Designing a minibinder for a DUF6794 domain-containing protein

How can one small protein complement charged, polar and greasy groups at once? This site on a DUF6794 domain-containing protein mixes all three across helices and loops, and covering a polar group costs its bonds to water. All structures and binding effects here come from computational prediction, not laboratory experiments.

Target: MNKFLTPDEIAAVVFSRMNESDLNAVRTDAPTAEDMIRYHHGIGTSIRNEFGLWDAGNPHVKVDAAPNAQGVIDDPMFPDQVSHEILKKVWALVQTKTAA

Starting 80-residue binder: SMNLIERFRFLIRRIERIYSDPDRDDYSFYFAMFLVYEKYKEHHGDPTVSELVDAFEKYFPDVDTDNEAFQIVLKALVNQ

Computed backbone of the complex, before any changes:
């Protein structure tokens, strides 16, 4: 069985772990989805490491991208871009939940 | 026109003449700087160095803005 979650599944897992304080921090500190940049070195690093975004076998990322002269895949779906897209999905989920 | 990742890779090629073999944390740092630049440019147009530093410090207030690599990437972004 493929053990790599999709980006949507990862966002749902991350969202499910957020308490009200976490939700309010995102609401306050990230008024737009692109403001999730602020979490790139925190939660984003954890996402990249925990969910196998550095694993060459993960079908939802391409660590080496399209092949270059050495046959190495060099692809714009590298882990940092994928984790950023995941953070924006988390942002969207936060918007669907009413603040207490 | 180039998509976001193609523009990032173009930036990285320019700075790799100065720093060979960036590790994962280096790429993550440069990608965050790149995202801040792209967001600023989309909403406000081309930043000055000072404006981009201010925009970056908004997200990362504890970053060492005097760091040599930071300054090189910052200037590469502004001078595209």
């Amino acid at each position: 069985m493929n053990k790599f979650l999709t980006p949507d599944e990862i966002a749902a897992v991350v969202f499910s772990r957020m308490n009200e304080s976490d939700l309010n921090a995102v609401r306050t500190d990230a008024p737009t989805a692109e403001d999730m940049i602020r979490y790139h070195h925190g939660i984003g690093t954890s996402i990249r490491n925990e969910f196998g975004l550095w694993d060459a076998g993960n079908p939802h990322v391409k660590v080496d991208a399209a092949p270059n002269a050495q046959g190495v895949i060099d692809d714009p779906m590298f882990p940092d871009q994928v984790s950023h897209e995941i953070l924006k999905k988390v942002w969207a989920l936060v918007q669907t939940k009413t603040a207490a | 026109s180039m998509n976001l990742i193609e523009r990032f890779r173009f930036l990285i090629r320019r700075i790799e003449r100065i720093y060979s073999d960036p590790d994962r944390d280096d790429y993550s740092f440069y990608f965050a700087m790149f995202l801040v630049y792209e967001k600023y440019k989309e909403h406000h147009g081309d930043p000055t160095v000072s404006e981009l530093v201010d925009a970056f410090e908004k997200y990362f207030p504890d970053v060492d803005t005097d760091n040599e690599a930071f300054q090189i990437v910052l200037k590469a972004l502004v001078n595209q």

Mutations are always in the binder, and each step is made from and compared with the best design so far.

Step 1. Binder K39 forms a salt bridge with target D35, while F56 has no steady contact. Does K39->M + F56->Y leave predicted affinity intact?

Result: No, predicted affinity rises greatly, and both mutations are kept. M39 packs against target E34, and Y56 makes no steady contact. An exposed salt bridge may be worth less than nonpolar packing, though either mutation could be responsible.

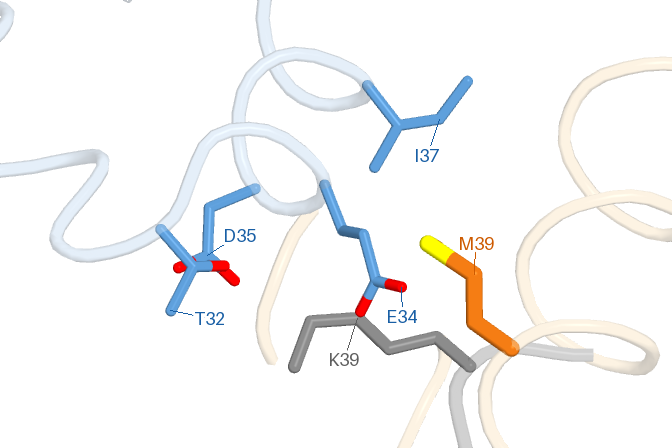
K39->M near target E34 and D35, with the old side chain gray, the new one orange and target residues blue. In every panel, a dashed line is a polar contact in that particular model; the description keeps to bonds found in a majority of the models.

Step 2. Binder A32 grazes target I37, H40 and H41, and L35 rests on I37 and H84. Does A32->S + L35->I enhance modelled binding?

Result: Yes, modelled binding improves, and both carry forward. S32 packs against all three neighbours and hydrogen-bonds to target H41, while I35 retains only I37. A small hydroxyl plausibly suits the histidine.

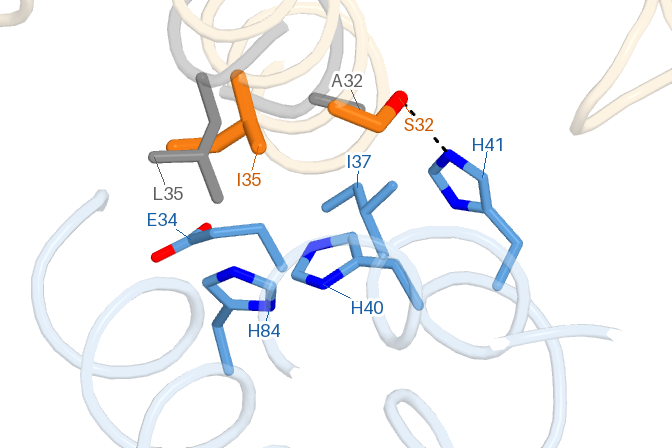
A32->S + L35->I with target I37, H40, H41 and H84.

Step 3. Binder F29 lies on target H41. Y59 hydrogen-bonds to target D35 and packs against D35, I37 and R38. Is F29->I + Y59->W predicted to be affinity-enhancing, affinity-reducing or neutral?

Result: Strongly affinity-reducing in the model. The binder shifts, I29 hardly reaches target H41, and W59 keeps I37 and R38 but loses D35. Tryptophan probably cannot replace tyrosine's well-placed hydroxyl.

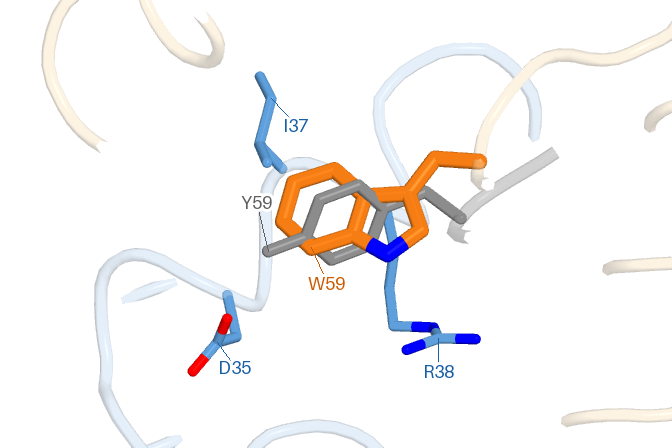
Y59->W with target D35, I37 and R38.

Step 4. Binder R9 pairs with target D75 but sits near positive K62, and R24 leans on target W54. In which direction does R9->V + R24->Y push predicted binding?

Result: Downward, by prediction. V9 only brushes target D75, and Y24 finds no steady partner. Losing the salt bridge or the tryptophan contact could explain it.

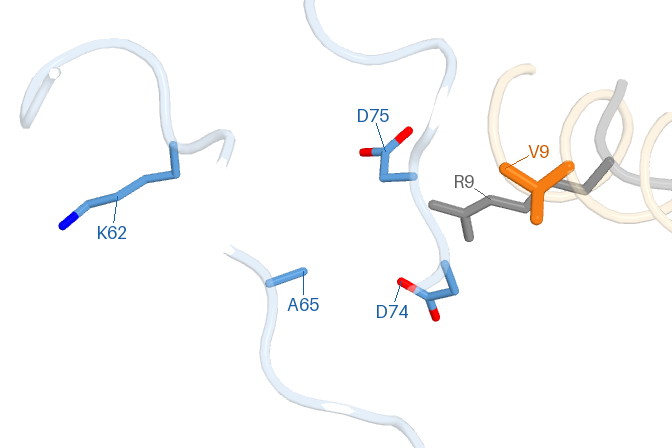
R9->V with target K62 and D75.

Step 5. Binder R9 again starts between target D75 and K62, and Y56 skims H41. Does R9->Q + Y56->E leave computed affinity intact?

Result: Yes, computed affinity is about the same, and neither is adopted. Q9 packs on target I73 and hydrogen-bonds to its backbone, while E56 has no steady contact. The new bond may offset the lost salt bridge.

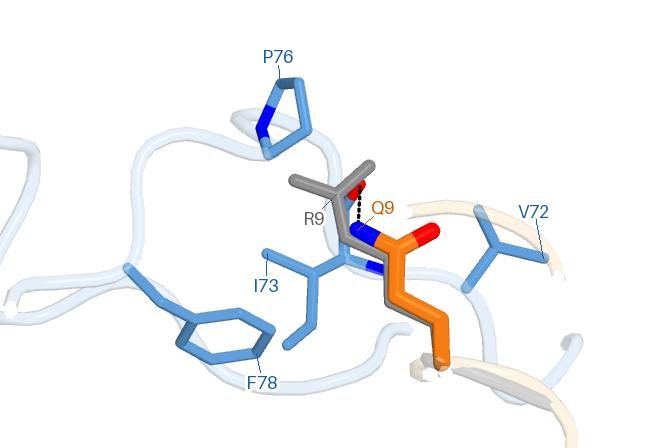
R9->Q with target I73 and F78, the old binder overlaid on the new pose.

Step 6. Binder R9 pairs with target D75, R24 touches W54, and F60 covers I37, R38 and H41. Does R9->A + R24->M + F60->L enhance predicted binding?

Result: No, predicted binding falls sharply. The binder moves, A9 and L60 make only glancing contacts, and M24 has no steady one. Leucine may be too small to replace the ring, but all three positions lose contacts.

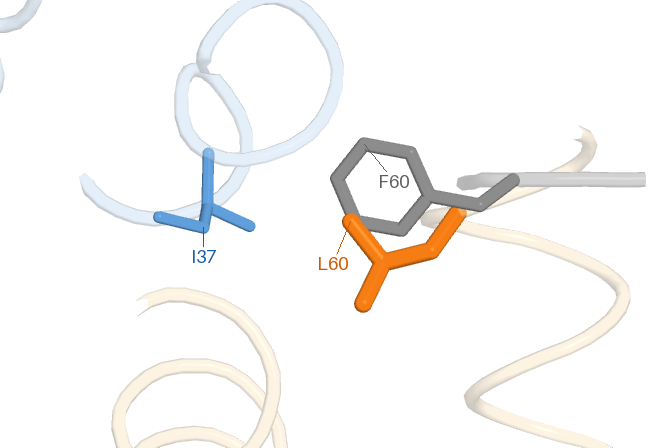
F60->L with target I37, the old binder overlaid on the new pose.

Step 7. Binder R24 touches target W54, F29 touches H41, and F31 spans I37, H40, D80, Q81 and H84. How does the model classify R24->Y + F29->Y + F31->I?

Result: Strongly affinity-reducing, as modelled. Both tyrosines keep the old partners, and Y24 adds a hydrogen bond to target D80. However, I31 reaches only F78 and D80 in a shifted pose, so the missing broad ring is the likeliest cause.

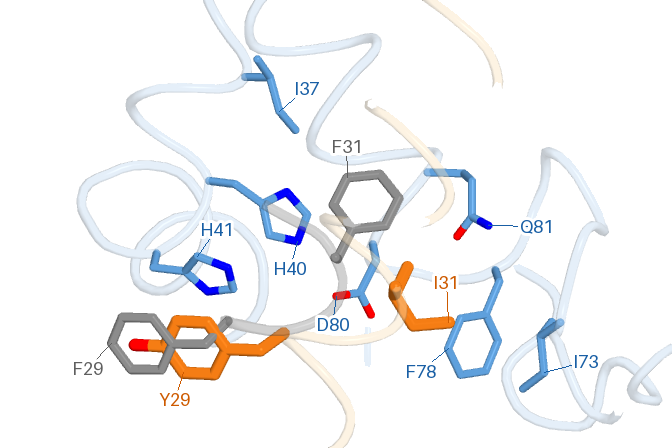
F31->I + F29->Y with target I37, H40, H41, F78 and D80.

Step 8. Binder F8 rests on target M77, and F60 on I37, R38 and H41. Which way does F8->S + F60->N push expected binding?

Result: Steeply downward in the prediction. No reliable binding arrangement emerges, so new contacts cannot be read. Two small polar groups presumably remove too much nonpolar surface.

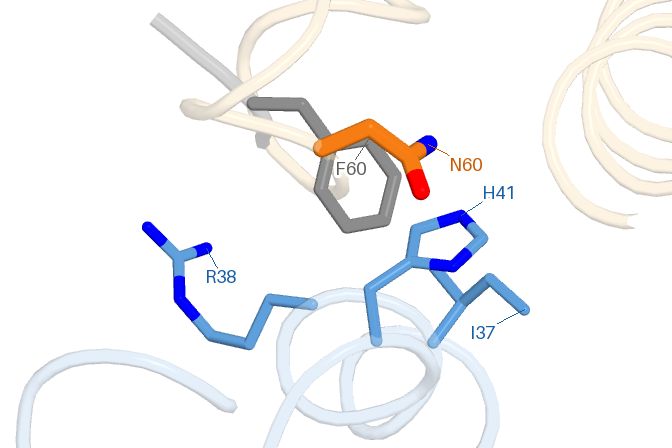
F60->N with target I37, R38 and H41, the variant overlaid on the earlier pose.

Step 9. Binder F8 meets target M77, F29 meets H41, and F31 fills the area around H40 and Q81. Does F8->Y + F29->Y + F31->S preserve predicted affinity?

Result: No, predicted affinity drops heavily. The binder repositions, with Y8 on target Q70 and Y29 still on H41. S31 hydrogen-bonds to H40 and D80, which apparently cannot replace the ring's packing, although F29->Y also accompanies both losses at position 31.

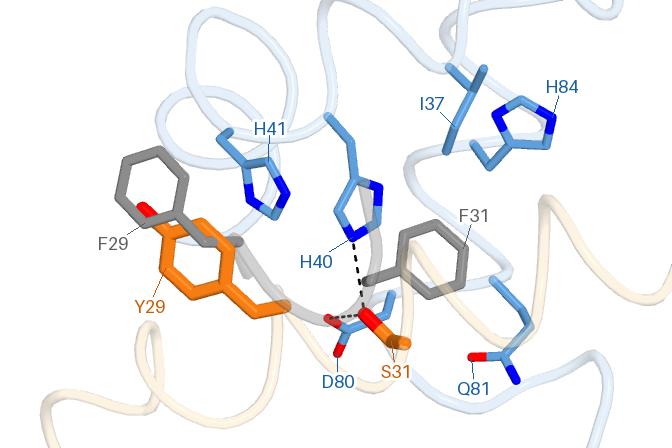
F31->S + F29->Y with target H40, H41 and D80.

Step 10. Binder I5 packs against target Q81, Y30 has no steady partner, and K58 just reaches R38. Does I5->Q + Y30->L + K58->E enhance computed binding?

Result: Yes, computed binding improves, and all three are kept. Q5 lies on target M77, L30 stays free of steady contacts, and binder S28 gains a hydrogen bond to H41. E58 only grazes R38, though reversing the charge near that arginine may help.

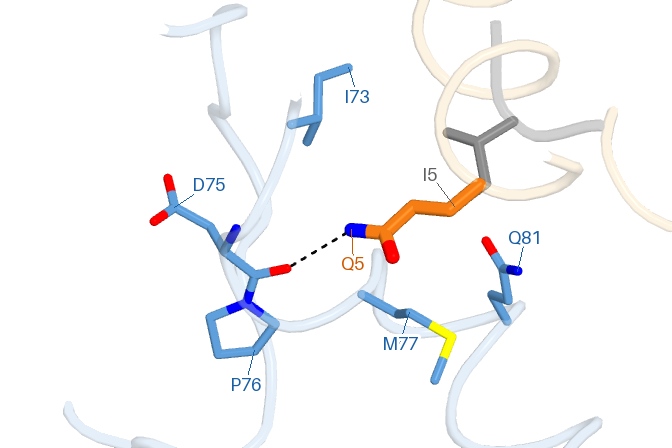
I5->Q with target M77 and Q81.

Step 11. Binder F8 now lies on target F78, and I35 on I37. R9 hydrogen-bonds to the backbone of target K62 and V63 and packs against A65, I73 and F78. Is F8->L + R9->D + I35->V predicted to be enhancing, reducing or neutral?

Result: Affinity-reducing, by prediction. L8 moves to target M77 and Q81, and V35 keeps I37. D9 gives up the backbone bonds and approaches negative D75, probably causing repulsion.

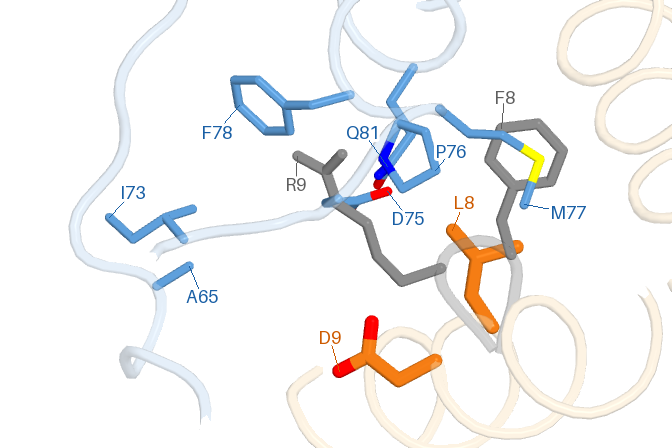
R9->D + F8->L with target D75, M77, F78 and Q81.

Step 12. Binder E6 packs against target I73, and I35 against I37. In which direction does E6->Q + I35->K push modelled binding?

Result: Far downward in the model. The pose changes, Q6 loses its contact, and K35 stays on target I37. Placing a charge against this greasy residue is probably costly.

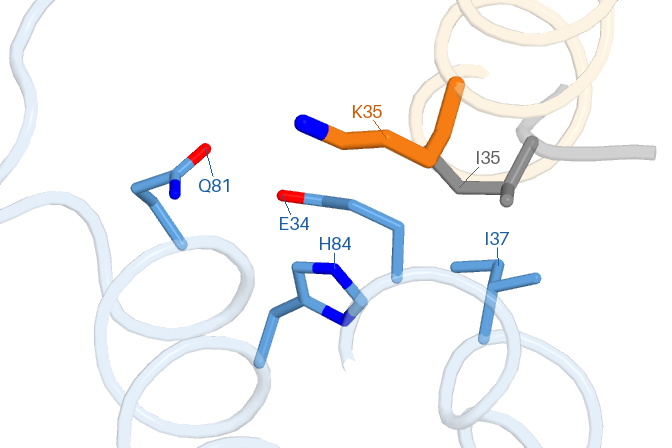
I35->K with target E34, I37 and H84.

Step 13. Binder R9 holds the target's loop backbone, and F60 covers I37, R38 and H41. Does R9->Y + F60->L leave expected affinity intact?

Result: No, expected affinity drops. In a displaced pose, Y9 packs on target D75 and L60 merely skims I37 and H41. Neither seems to match the reach of the residue it replaces.

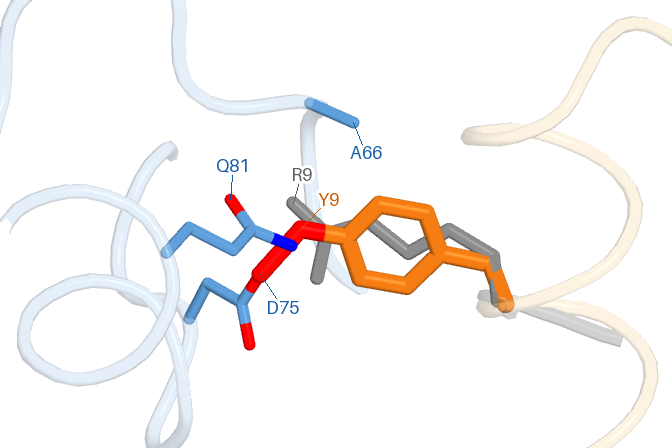
R9->Y with target D75, the old binder overlaid on the new pose.

Step 14. Binder I12 rests on target F78, and R13 hydrogen-bonds to the A65 backbone. Does I12->G + R13->S enhance predicted binding?

Result: No, predicted binding weakens. Both positions lose their contacts and the binder shifts. Glycine may also loosen the first helix.

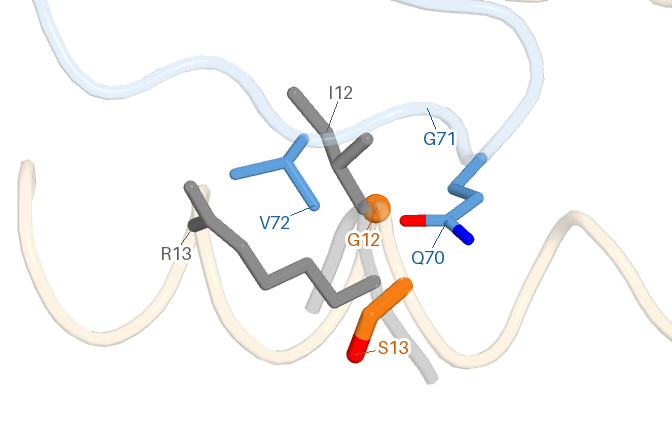
R13->S + I12->G with target Q70, G71 and V72, the old binder overlaid on the new pose.

Step 15. Binder S32 hydrogen-bonds to target H41 and Y59 to D35, and both pack against I37. How does the model classify S32->M + Y59->N?

Result: Strongly affinity-reducing, as computed. M32 keeps the packing without the hydrogen bond, and N59 scarcely reaches target R38. Both polar links vanish, and either loss may matter.

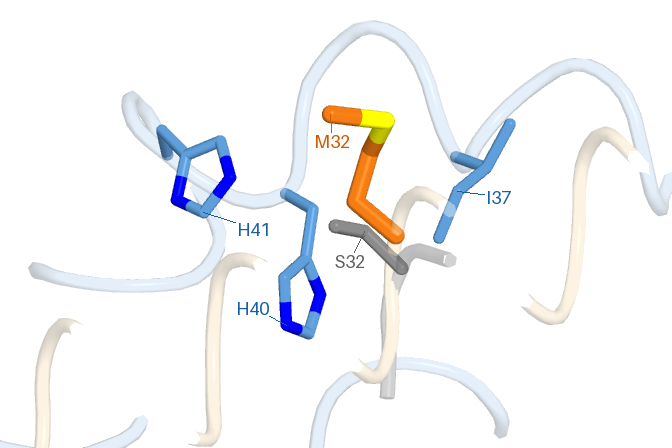
S32->M with target I37, H40 and H41.

Step 16. Binder L4 brushes target Q81, and Y59 engages D35, I37 and R38. Which way does L4->F + Y59->E push predicted binding?

Result: Sharply downward, by prediction. F4 still only brushes target Q81. E59 forms a salt bridge with R38 but sits near negative D35, and repulsion plus lost packing probably outweighs the gain.

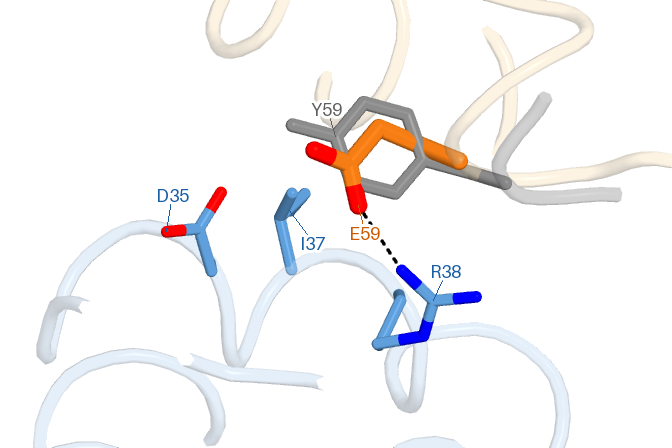
Y59->E with target D35, I37 and R38.

Step 17. Binder L4 grazes target Q81, R13 bonds to the A65 backbone, and Y59 bonds to D35. Does L4->A + R13->W + Y59->S leave modelled affinity intact?

Result: No, modelled affinity falls greatly. A4 and W13 have no steady partners, and S59 hardly touches target R38. Serine has a hydroxyl but seemingly lacks the reach to deliver it.

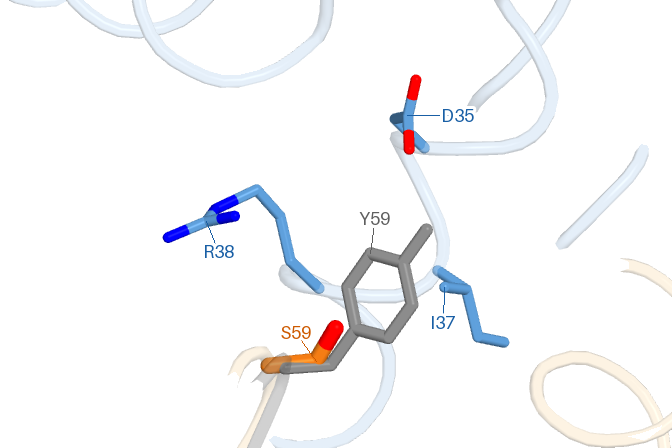
Y59->S with target D35, I37 and R38.

The overall best is the step 10 design, carrying I5->Q + Y30->L + A32->S + L35->I + K39->M + F56->Y + K58->E. It is predicted to bind far better than the start, with a confidently modelled interface.

Final binder: SMNLQERFRFLIRRIERIYSDPDRDDYSFLFSMFIVYEMYKEHHGDPTVSELVDAYEEYFPDVDTDNEAFQIVLKALVNQ

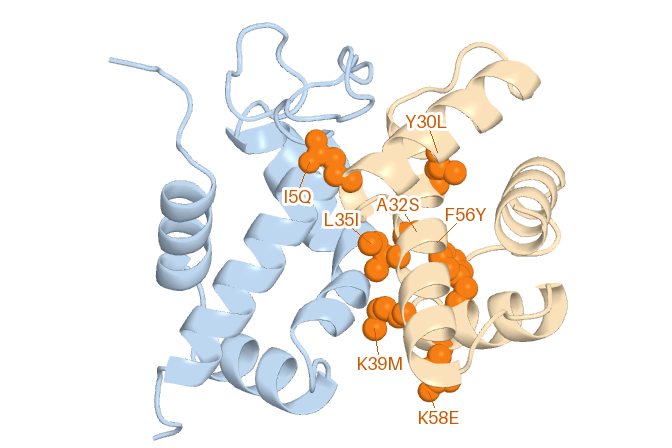
The final complex, with the target pale blue, the binder pale orange and changed side chains as orange spheres.

What does this target want? Since mutations come in groups, individual preferences remain inferences. The predictions favor aromatic rings at binder positions 31 and 60, on the patch around target I37, H40 and H41, and tyrosine at 59 to pack on I37 and R38 while bonding to D35. They favor a small hydroxyl at binder 32 beside target H41, and nonpolar side chains at 35 and 39, against I37 and E34 respectively. On the loop side, binder F8 and I12 cover target F78, while long hydrogen-bond donors at 9 and 13 reach the backbone. The predictions argue against shrinking the aromatic anchors, replacing binder Y59, putting a charge at binder 35, or bringing acidic side chains close to target D35 or D75.